Side-chain recognition of an FHA domain by an antibody Fv

The surface this antibody covers is made mostly of loops, with a small contribution from strands. It mixes charged and polar groups with exposed aliphatic and aromatic side chains, and it belongs to an FHA domain-containing protein from Pseudomonadota.

Target: MASLSQLVDSVVVTTFEVDKPEVRVGRRADNDIRIDEISVSGHHALIECVANAYLEGTVDYYITDRSSTNGTFVNDLRISDRQRLNSGDRVRIGWNEFRFVDEDESAMEKTAYILD

Starting Fv: VH: DVQLQESGPSLVKPSQTLSLTCSVTGDVTEDDYWSWIRKFPGNRLEYMGYVSYSGTTFYNPSLKSRISITRDTSKNQYYLDLNSVTTEDTATYYCANSGLEYWGQGTLVTVSA VL: DIVLTQSPATLSVTPGNSVSLSCRASQSVGQNLHWYQQKSHESPRLLIKYATESVSGIPSRFSGSGSGTDFTLSINSVETEDFGMYFCQQGYTPLSTFGGGTKLEIK

Here is the predicted structure of the unmutated complex.
């Protein structure tokens, strides 16, 4: 289970589920995640959910910028190629800030620390 | 590629409204928005605001209610109105595209009695 | 407002030498920092976008580095046509801001 939570002044204002193999992000209504704000391109970014070939039941997440006007950033770095998303990553789409959370990844990390 | 050109009067009297036109040609989409920037004597650049294809605007708070940016999408023209000007509004005015990659040639507007 | 502080204000260089221009932001702008050249009687010309990315038609002697608050524009082997003003600009917020500029002049 993964989500993309929009932040304003460090406060979550909206949470979007990332629950499809391809989750389209943009300003136009035909996106799965619609951000109706001018800095967001009509078709801005794409999040892909890819089943892990080696760990059954797990999904890896990737984000790609779709030639947006104002860019897509992961942890303050502008992405130009397909970028792996990890739980806790900060994602910026134009002027809009988000937190990506992958509950399976977070649960696995917590379990590893406990077993130590 | 996009070409932009500013046009309008080069001299405006104090208390009047400064009105400029940005004419745009080339590859544009409904995702584009168009900005106005000015450069004061002494090389200080100030972002004034933008208008989108759909008419959504943003204005620099320092210009408060004096600024209005409008558009005519049928002519691909974008308009700047700055009310109640003073000599401190003397500057070279530019229009530019969304990413500020393409700029017009600029037009010097002098505010003088 | 995000304040961009450029230094030095003026940089004198002999053609053929290399220089670095600094831009510092009052808060993080990630990589949403861009560099422009402006010569007398010309419009600003985009040199570097997103702190480090090249722009088509710009000589390869121009390069950029940095992220967050500290950014550098480097010009390797300065040529006579490079003299003029250089500005940084942030697009991180709806209110874009510019640095005060660095004048690059012949020594």
């Amino acid at each position: 289970m993964a989500s993309l939570s929009q932040l304003v002044d460090s406060v979550v204002v909206t949470t979007f589920e990332v629950d499809k193999p391809e989750v389209r992000v943009g300003r136009r209504a035909d996106n799965d995640i619609r951000i109706d704000e001018i800095s967001v391109s009509g078709h801005h970014a794409l999040i892909e959910c890819v089943a892990n070939a080696y760990l059954e039941g797990t999904v890896d997440y990737y984000i790609t910028d779709r030639s947006s006007t104002n860019g897509t950033f992961v942890n303050d770095l502008r992405i130009s190629d397909r970028q792996r998303l990890n739980s806790g990553d900060r994602v910026r789409i134009g002027w809009n800030e988000f937190r990506f959370v992958d509950e399976d990844e977070s649960a696995m990390e917590k379990t590893a620390y406990i077993l130590d | 590629d996009v070409q932009l050109q500013e046009s309008g009067p080069s001299l405006v009297k104090p208390s009047q409204t400064l009105s400029l036109t940005c004419s745009v040609t080339g590859d544009v989409t409904e995702d584009d928005y168009w900005s106005w920037i000015r450069k004061f004597p002494g090389n200080r650049l100030e972002y004034m605001g933008y208008v989108s294809y759909s008419g959504t605007t943003f204005y620099n708070p320092s210009l408060k209610s004096r600024i209005s940016i409008t558009r005519d999408t049928s002519k691909n023209q974008y308009y700047l109105d700055l009310n109640s000007v003073t000599t401190e509004d003397t500057a070279t005015y530019y229009c530019a595209n969304s990413g500020l990659e393409y700029w017009g040639q600029g037009t010097l507007v002098t505010v003088s009695a | 407002d995000i304040v961009l502080t450029q230094s030095p204000a003026t940089l004198s260089v002999t053609p053929g030498n290399s220089v670095s221009l600094s831009c510092r932001a009052s808060q993080s702008v990630g990589q949403n920092l861009h560099w422009y050249q402006q010569k007398s009687h010309e419009s600003p010309r985009l040199l570097i976008k997103y702190a480090t990315e090249s722009v088509s038609g710009i000589p390869s002697r121009f390069s950029g580095s940095g992220s967050g608050t500290d950014f550098t524009l480097s010009i390797n082997s300065v040529e006579t046509e490079d003299f003029g003003m250089y500005f940084c600009q942030q697009g991180y917020t709806p209110l874009s801001t510019f640095g005060g500029g660095t004048k690059l002049e012949i020594k």

All structures here are computed, and so is every verdict on whether binding rises, falls or holds; nothing was measured. The prefixes H: and L: mark the antibody's heavy and light chains, each numbered sequentially, and target residues have no prefix. Each mutant is built on and compared with the incumbent, the best design so far.

1. H:Y33N/H:S52L alters CDR-H1 and CDR-H2. Both original residues lie against Ile38, and H:Tyr33 also hydrogen-bonds to Asn70. The pair is predicted to destabilize the complex greatly, and the starting design stays. No reliable binding geometry emerges. Loss of the ring or crowding by leucine could be responsible.

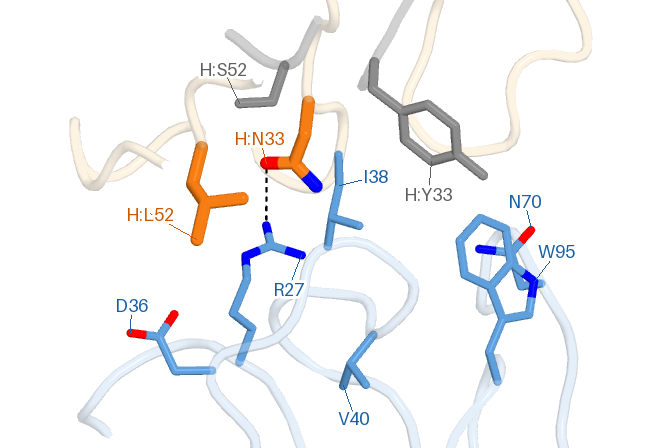
H:Y33N/H:S52L near Arg27, Ile38, Asn70 and Trp95, with old side chains gray, new ones orange and target residues blue. Here and below, any dashes link polar atoms that lie close in one sampled model; some don't hold up in repeat predictions, and the text doesn't count them.

2. H:G99N/L:P94E replaces a CDR-H3 glycine that grazes Thr69 and a CDR-L3 proline that rests on Trp95. This mutant is a better predicted binder and becomes the incumbent. H:Asn99 now sits against Thr69, and L:Tyr50 gains a hydrogen bond to the Gly71 backbone. L:Glu94 keeps the Trp95 contact but approaches the like-charged Glu37, while H:Glu30 loses its salt bridge to Arg28. Fuller packing may outweigh these costs, though neither substitution can be credited alone.

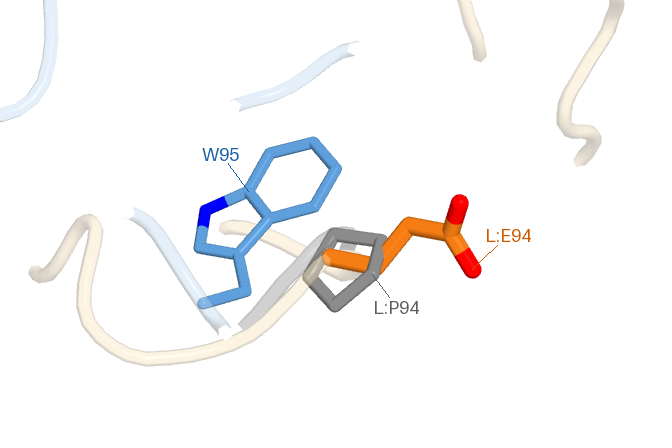
L:P94E beside Trp95.

3. H:Y33Q/L:Y92Q exchanges two tyrosines for glutamine. H:Tyr33 contacts Ile38, Trp95 and Asn70 in the incumbent, while L:Tyr92 in CDR-L3 leans on Arg92 and hydrogen-bonds to it through its own backbone. The change is expected to hurt badly and is dropped. The model cannot place the antibody with confidence, perhaps because flexible amides are poor replacements for broad, rigid rings.

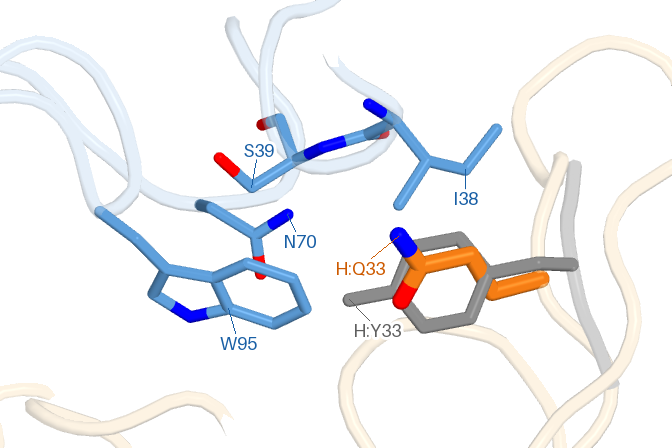
H:Y33Q laid onto the earlier design's pose, with Ile38, Ser39, Asn70 and Trp95.

4. L:Y50F removes a hydroxyl from CDR-L2. The tyrosine hydrogen-bonds to the backbones of Thr69 and Gly71 and lies against Asn70, Phe73 and Arg78. The substitution is predicted to stabilize the complex and is carried forward. Phenylalanine gives up the hydrogen bonds but nestles against Asn70, Gly71, Phe73 and Arg78, and L:Gln31 now reaches Phe73. The ring seems to be what matters: the hydroxyl's bonds may not have repaid the cost of stripping away its water.

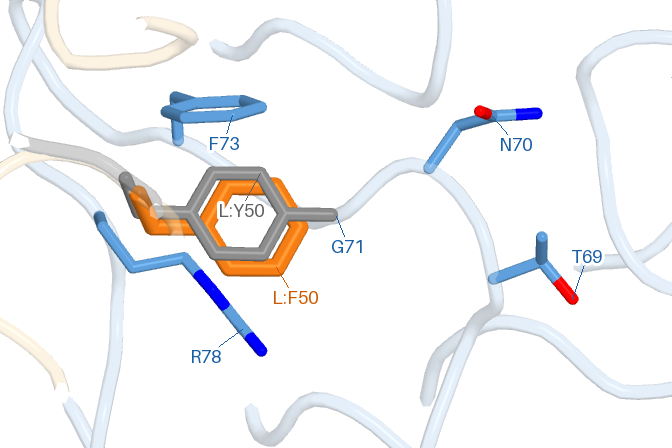
L:Y50F among Thr69, Asn70, Gly71, Phe73 and Arg78.

5. H:D31G takes away a CDR-H1 aspartate that forms salt bridges with Arg27 and Arg28, and whose backbone hydrogen-bonds to Arg27. The result is a far poorer predicted binder, so the aspartate stays. Glycine merely brushes Arg27 and Ile38. The neighboring arginines probably need a negative partner, and glycine may also loosen the loop.

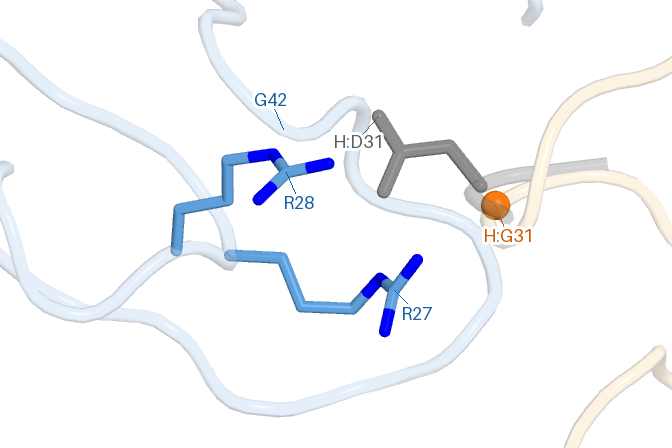
H:D31G near Arg27, Arg28 and Gly42.

6. L:F50V/L:Y92F changes both the ring lying across Asn70, Gly71, Phe73 and Arg78 and the tyrosine that contacts and hydrogen-bonds to Arg92. A large destabilization is predicted, and the incumbent stands. The complex has no dependable modelled arrangement. Valine is probably too short to cover the phenylalanine's patch, but the loss of the L:Tyr92 hydroxyl may contribute.

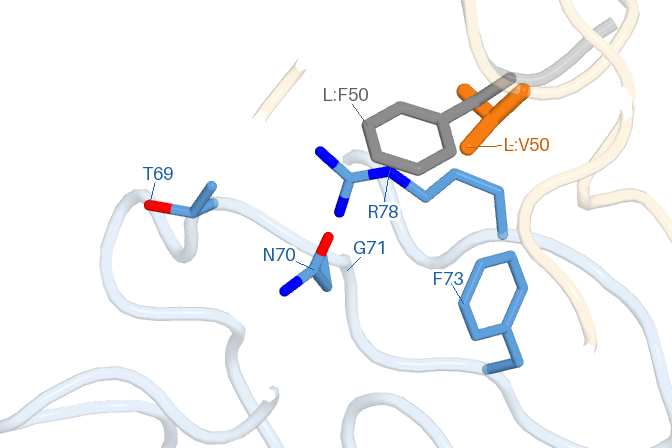
L:F50V superposed on the earlier design's pose, with Thr69, Asn70, Gly71, Phe73 and Arg78.

7. L:Q31T/L:E53D shortens two side chains. L:Gln31 in CDR-L1 touches Phe73, Leu77 and Arg78 and hydrogen-bonds to the backbones of Asp76 and Arg78; L:Glu53 in CDR-L2 lies along Arg78 and forms a salt bridge with it. Together the substitutions are expected to hurt considerably, and both are discarded. The hydrogen bonds, salt bridge and Leu77 contact survive, but threonine misses Phe73 and neither residue packs against Arg78. Side-chain length apparently matters here even when the polar pairing is preserved.

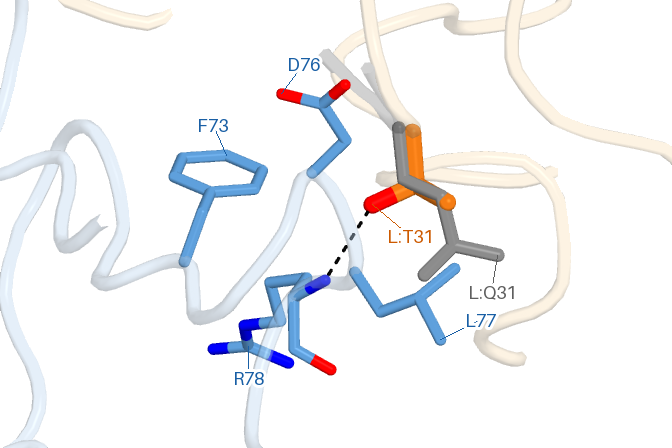
L:Q31T beside Phe73, Asp76, Leu77 and Arg78.

8. L:Y92W/L:T93V replaces the tyrosine at Arg92 and the adjacent threonine, which only skims Trp95. The pair is expected to help, and this mutant takes over as incumbent. Tryptophan keeps the backbone hydrogen bond, loses the side-chain one, and spreads across Phe73, Asp76 and Arg92, while L:Gln31 relinquishes Phe73. Valine remains peripheral. The wider ring is a plausible source of the gain, although it is not tested apart from the valine.

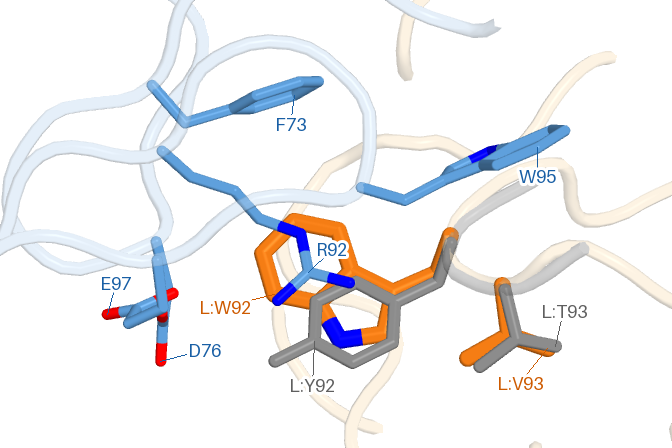
L:Y92W/L:T93V with Phe73, Asp76, Arg92, Trp95 and Glu97.

9. H:Y33T/L:W92Q removes the tyrosine linking Ile38 and Asn70 along with the newly installed tryptophan. Predicted binding is much poorer, and neither substitution is kept. Threonine still meets Ile38 but makes no bond to Asn70; glutamine holds Arg92 but leaves Phe73 and Asp76. L:Gln31 also loses its packing against Arg78. The shrunken contact surface likely outweighs any relief from L:Glu94 no longer lying near Glu37.

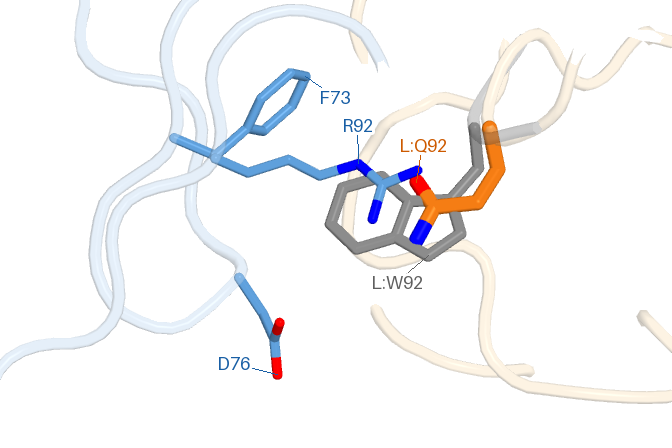
L:W92Q near Phe73, Asp76 and Arg92.

10. L:W92M/L:E94V puts nonaromatic, hydrophobic residues in place of the tryptophan spanning Phe73, Asp76 and Arg92 and the glutamate near Trp95 and Glu37. This is predicted to destabilize the complex markedly, leaving the incumbent in place. Valine keeps the Trp95 contact and removes the like-charge pairing, but methionine engages only Arg92, and L:Glu53 no longer packs along Arg78. Hydrophobicity alone seems unable to replace the breadth of the indole.

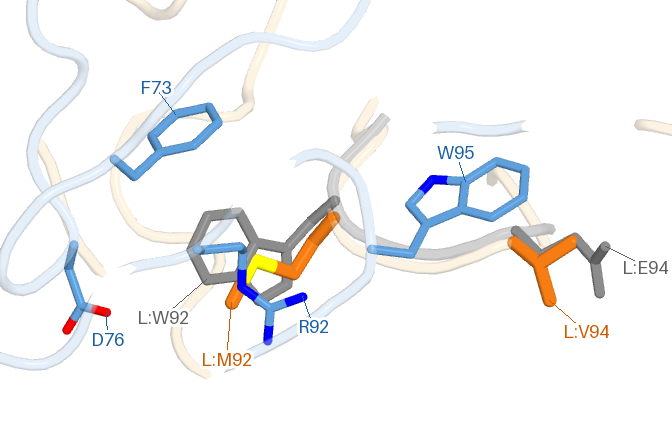
L:W92M/L:E94V with Phe73, Asp76, Arg92 and Trp95.

11. H:S52G/H:S98Y trims the serine against Ile38 and enlarges a CDR-H3 serine that only just reaches Thr69. The mutant is a much poorer predicted binder and is set aside. Tyrosine contacts Thr69, Asn70 and Trp95, yet glycine nearly loses Ile38, and the backbone bond from H:Asp31 to Arg27 disappears. The added bulk may displace the heavy chain, or the serine at Ile38 may be worth more than its size suggests.

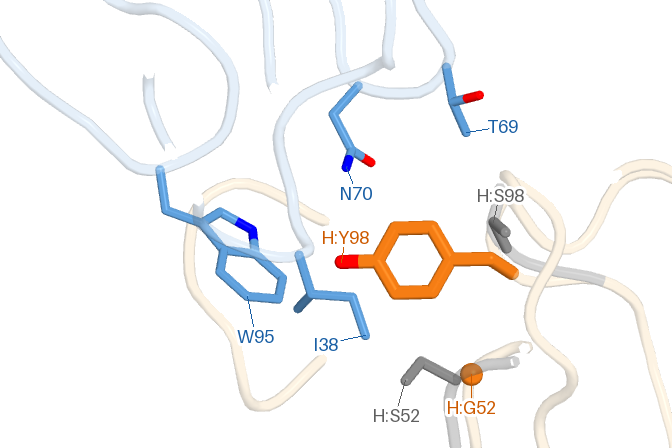
H:S52G/H:S98Y among Ile38, Thr69, Asn70 and Trp95.

12. H:S52G/L:G30S combines the same trimming at Ile38 with a change to a CDR-L1 glycine in faint contact with Asp76. It is expected to hurt severely and is not adopted. L:Ser30 settles against Asp76, and both it and L:Ser67 hydrogen-bond to that residue's backbone. However, L:Gln31 loses its backbone bond to Asp76, L:Trp92 its contact there, and L:Glu53 its packing against Arg78. The new bonds appear to displace existing interactions, and the weakened Ile38 contact is again a suspect.

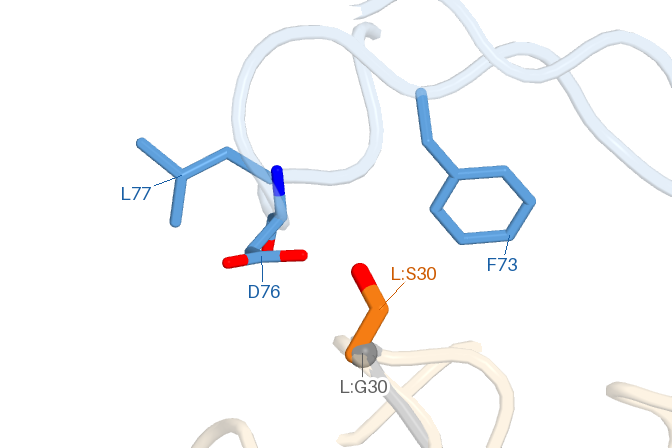
L:G30S beside Phe73, Asp76 and Leu77.

13. L:F50L swaps the ring covering Asn70, Gly71, Phe73 and Arg78 for a branched aliphatic group. By itself, this is predicted to destabilize the complex strongly, so phenylalanine remains. No trustworthy docking arrangement results. Read alongside the tyrosine and valine variants, this suggests that the site wants a flat aromatic face.

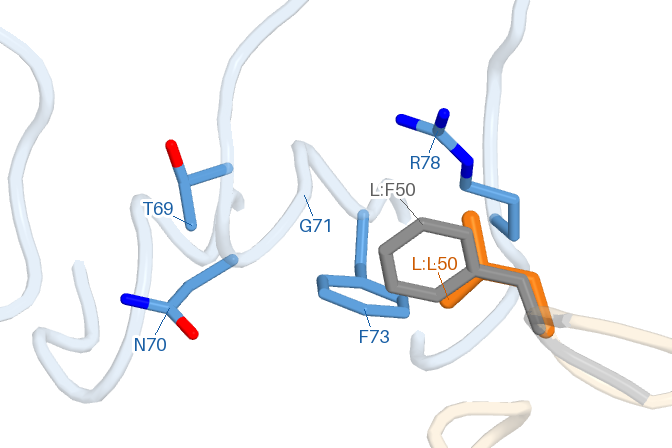
L:F50L overlaid on the earlier design's pose, with Thr69, Asn70, Gly71, Phe73 and Arg78.

14. H:Y33W/L:N32R enlarges the tyrosine at Ile38 and Asn70 and a CDR-L1 asparagine that abuts Phe73. A far poorer predicted binder results, and the incumbent is retained. With the antibody's placement uncertain, contacts offer no explanation. Either residue could be too large, and arginine would bring positive charge toward the region of Arg92.

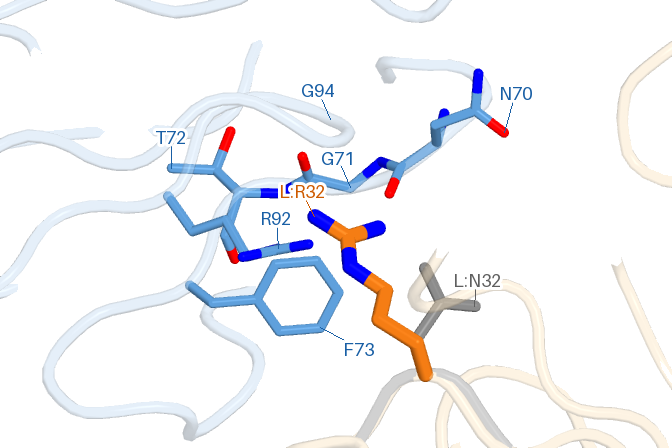
L:N32R placed on the earlier design's pose, with Asn70, Gly71, Phe73 and Arg92.

15. H:D31Q/H:S98R neutralizes the aspartate paired with Arg27 and Arg28 and puts a positive charge on the serine near Thr69. The combination is expected to hurt greatly and is rejected. Glutamine hydrogen-bonds to the Gly42 backbone but forms no salt bridges. Arginine lies against Thr69, while H:Tyr33 loses its bond to Asn70. As with glycine at H:31, the missing negative charge is a likely cause, though the arginine may add to the damage.

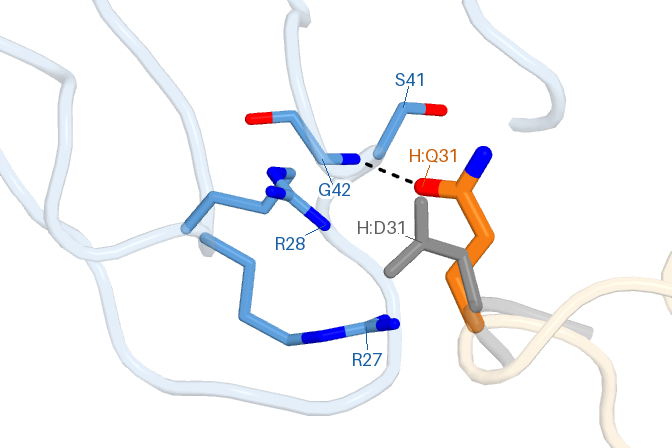
H:D31Q near Arg27, Arg28, Ser41 and Gly42.

16. L:S28L/L:E94Y replaces a CDR-L1 serine at the fringe of Asp76 and the glutamate that touches Trp95 close to Glu37. The model predicts a large destabilization, and the incumbent holds. Leucine finds no lasting partner on the target, while tyrosine keeps the Trp95 contact without the like charge. The contacts do not explain the loss.

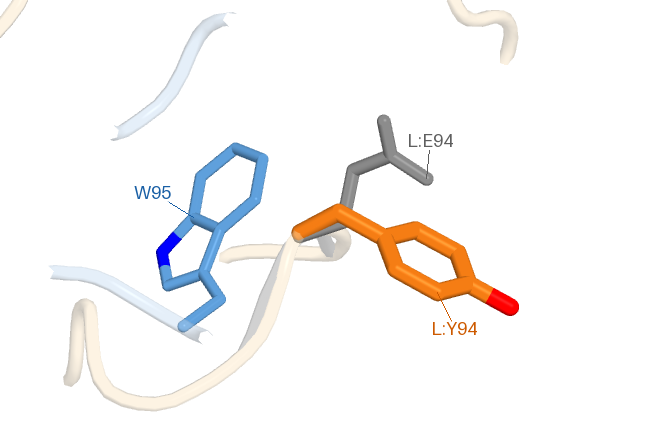
L:E94Y beside Trp95.

The best design overall is mutant 8, which carries H:G99N/L:Y50F/L:Y92W/L:T93V/L:P94E. It is a far better predicted binder than the starting Fv, and its interface is modelled with confidence.

Final Fv: VH: DVQLQESGPSLVKPSQTLSLTCSVTGDVTEDDYWSWIRKFPGNRLEYMGYVSYSGTTFYNPSLKSRISITRDTSKNQYYLDLNSVTTEDTATYYCANSNLEYWGQGTLVTVSA VL: DIVLTQSPATLSVTPGNSVSLSCRASQSVGQNLHWYQQKSHESPRLLIKFATESVSGIPSRFSGSGSGTDFTLSINSVETEDFGMYFCQQGWVELSTFGGGTKLEIK

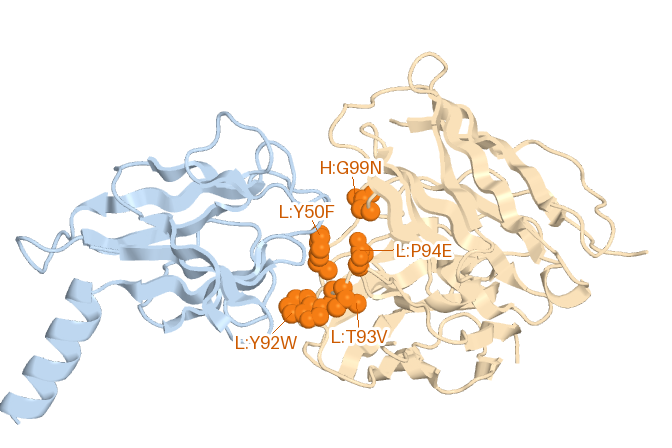
The whole final complex, with the target pale blue, the binder pale orange and side chains that differ from the start as orange spheres.

On this target, the predictions favor aromatic faces around Phe73 and acidic partners for Arg27, Arg28 and Arg78. Single substitutions give the firmest guidance: aspartate at H:31 for Arg27 and Arg28, and phenylalanine at L:50, ahead of tyrosine and leucine. Paired substitutions suggest tryptophan at L:92 to span Phe73, Asp76 and Arg92, tyrosine at H:33 and serine at H:52 around Ile38, and the reach of L:Gln31 and L:Glu53 along Arg78. H:Asn99 covers Thr69, and H:Tyr50, L:Gly91 and L:Glu94 engage Trp95, although their separate contributions are unknown.

The predictions argue against trading the interface rings for smaller or aliphatic side chains, removing the charge at H:31, or shortening the partners of Arg78. Mutants with bulky residues at H:98 or L:32 also fare poorly, though always alongside another change. An extra hydrogen bond or the removal of a like charge is no assurance of better predicted binding, especially when established packing is lost with it.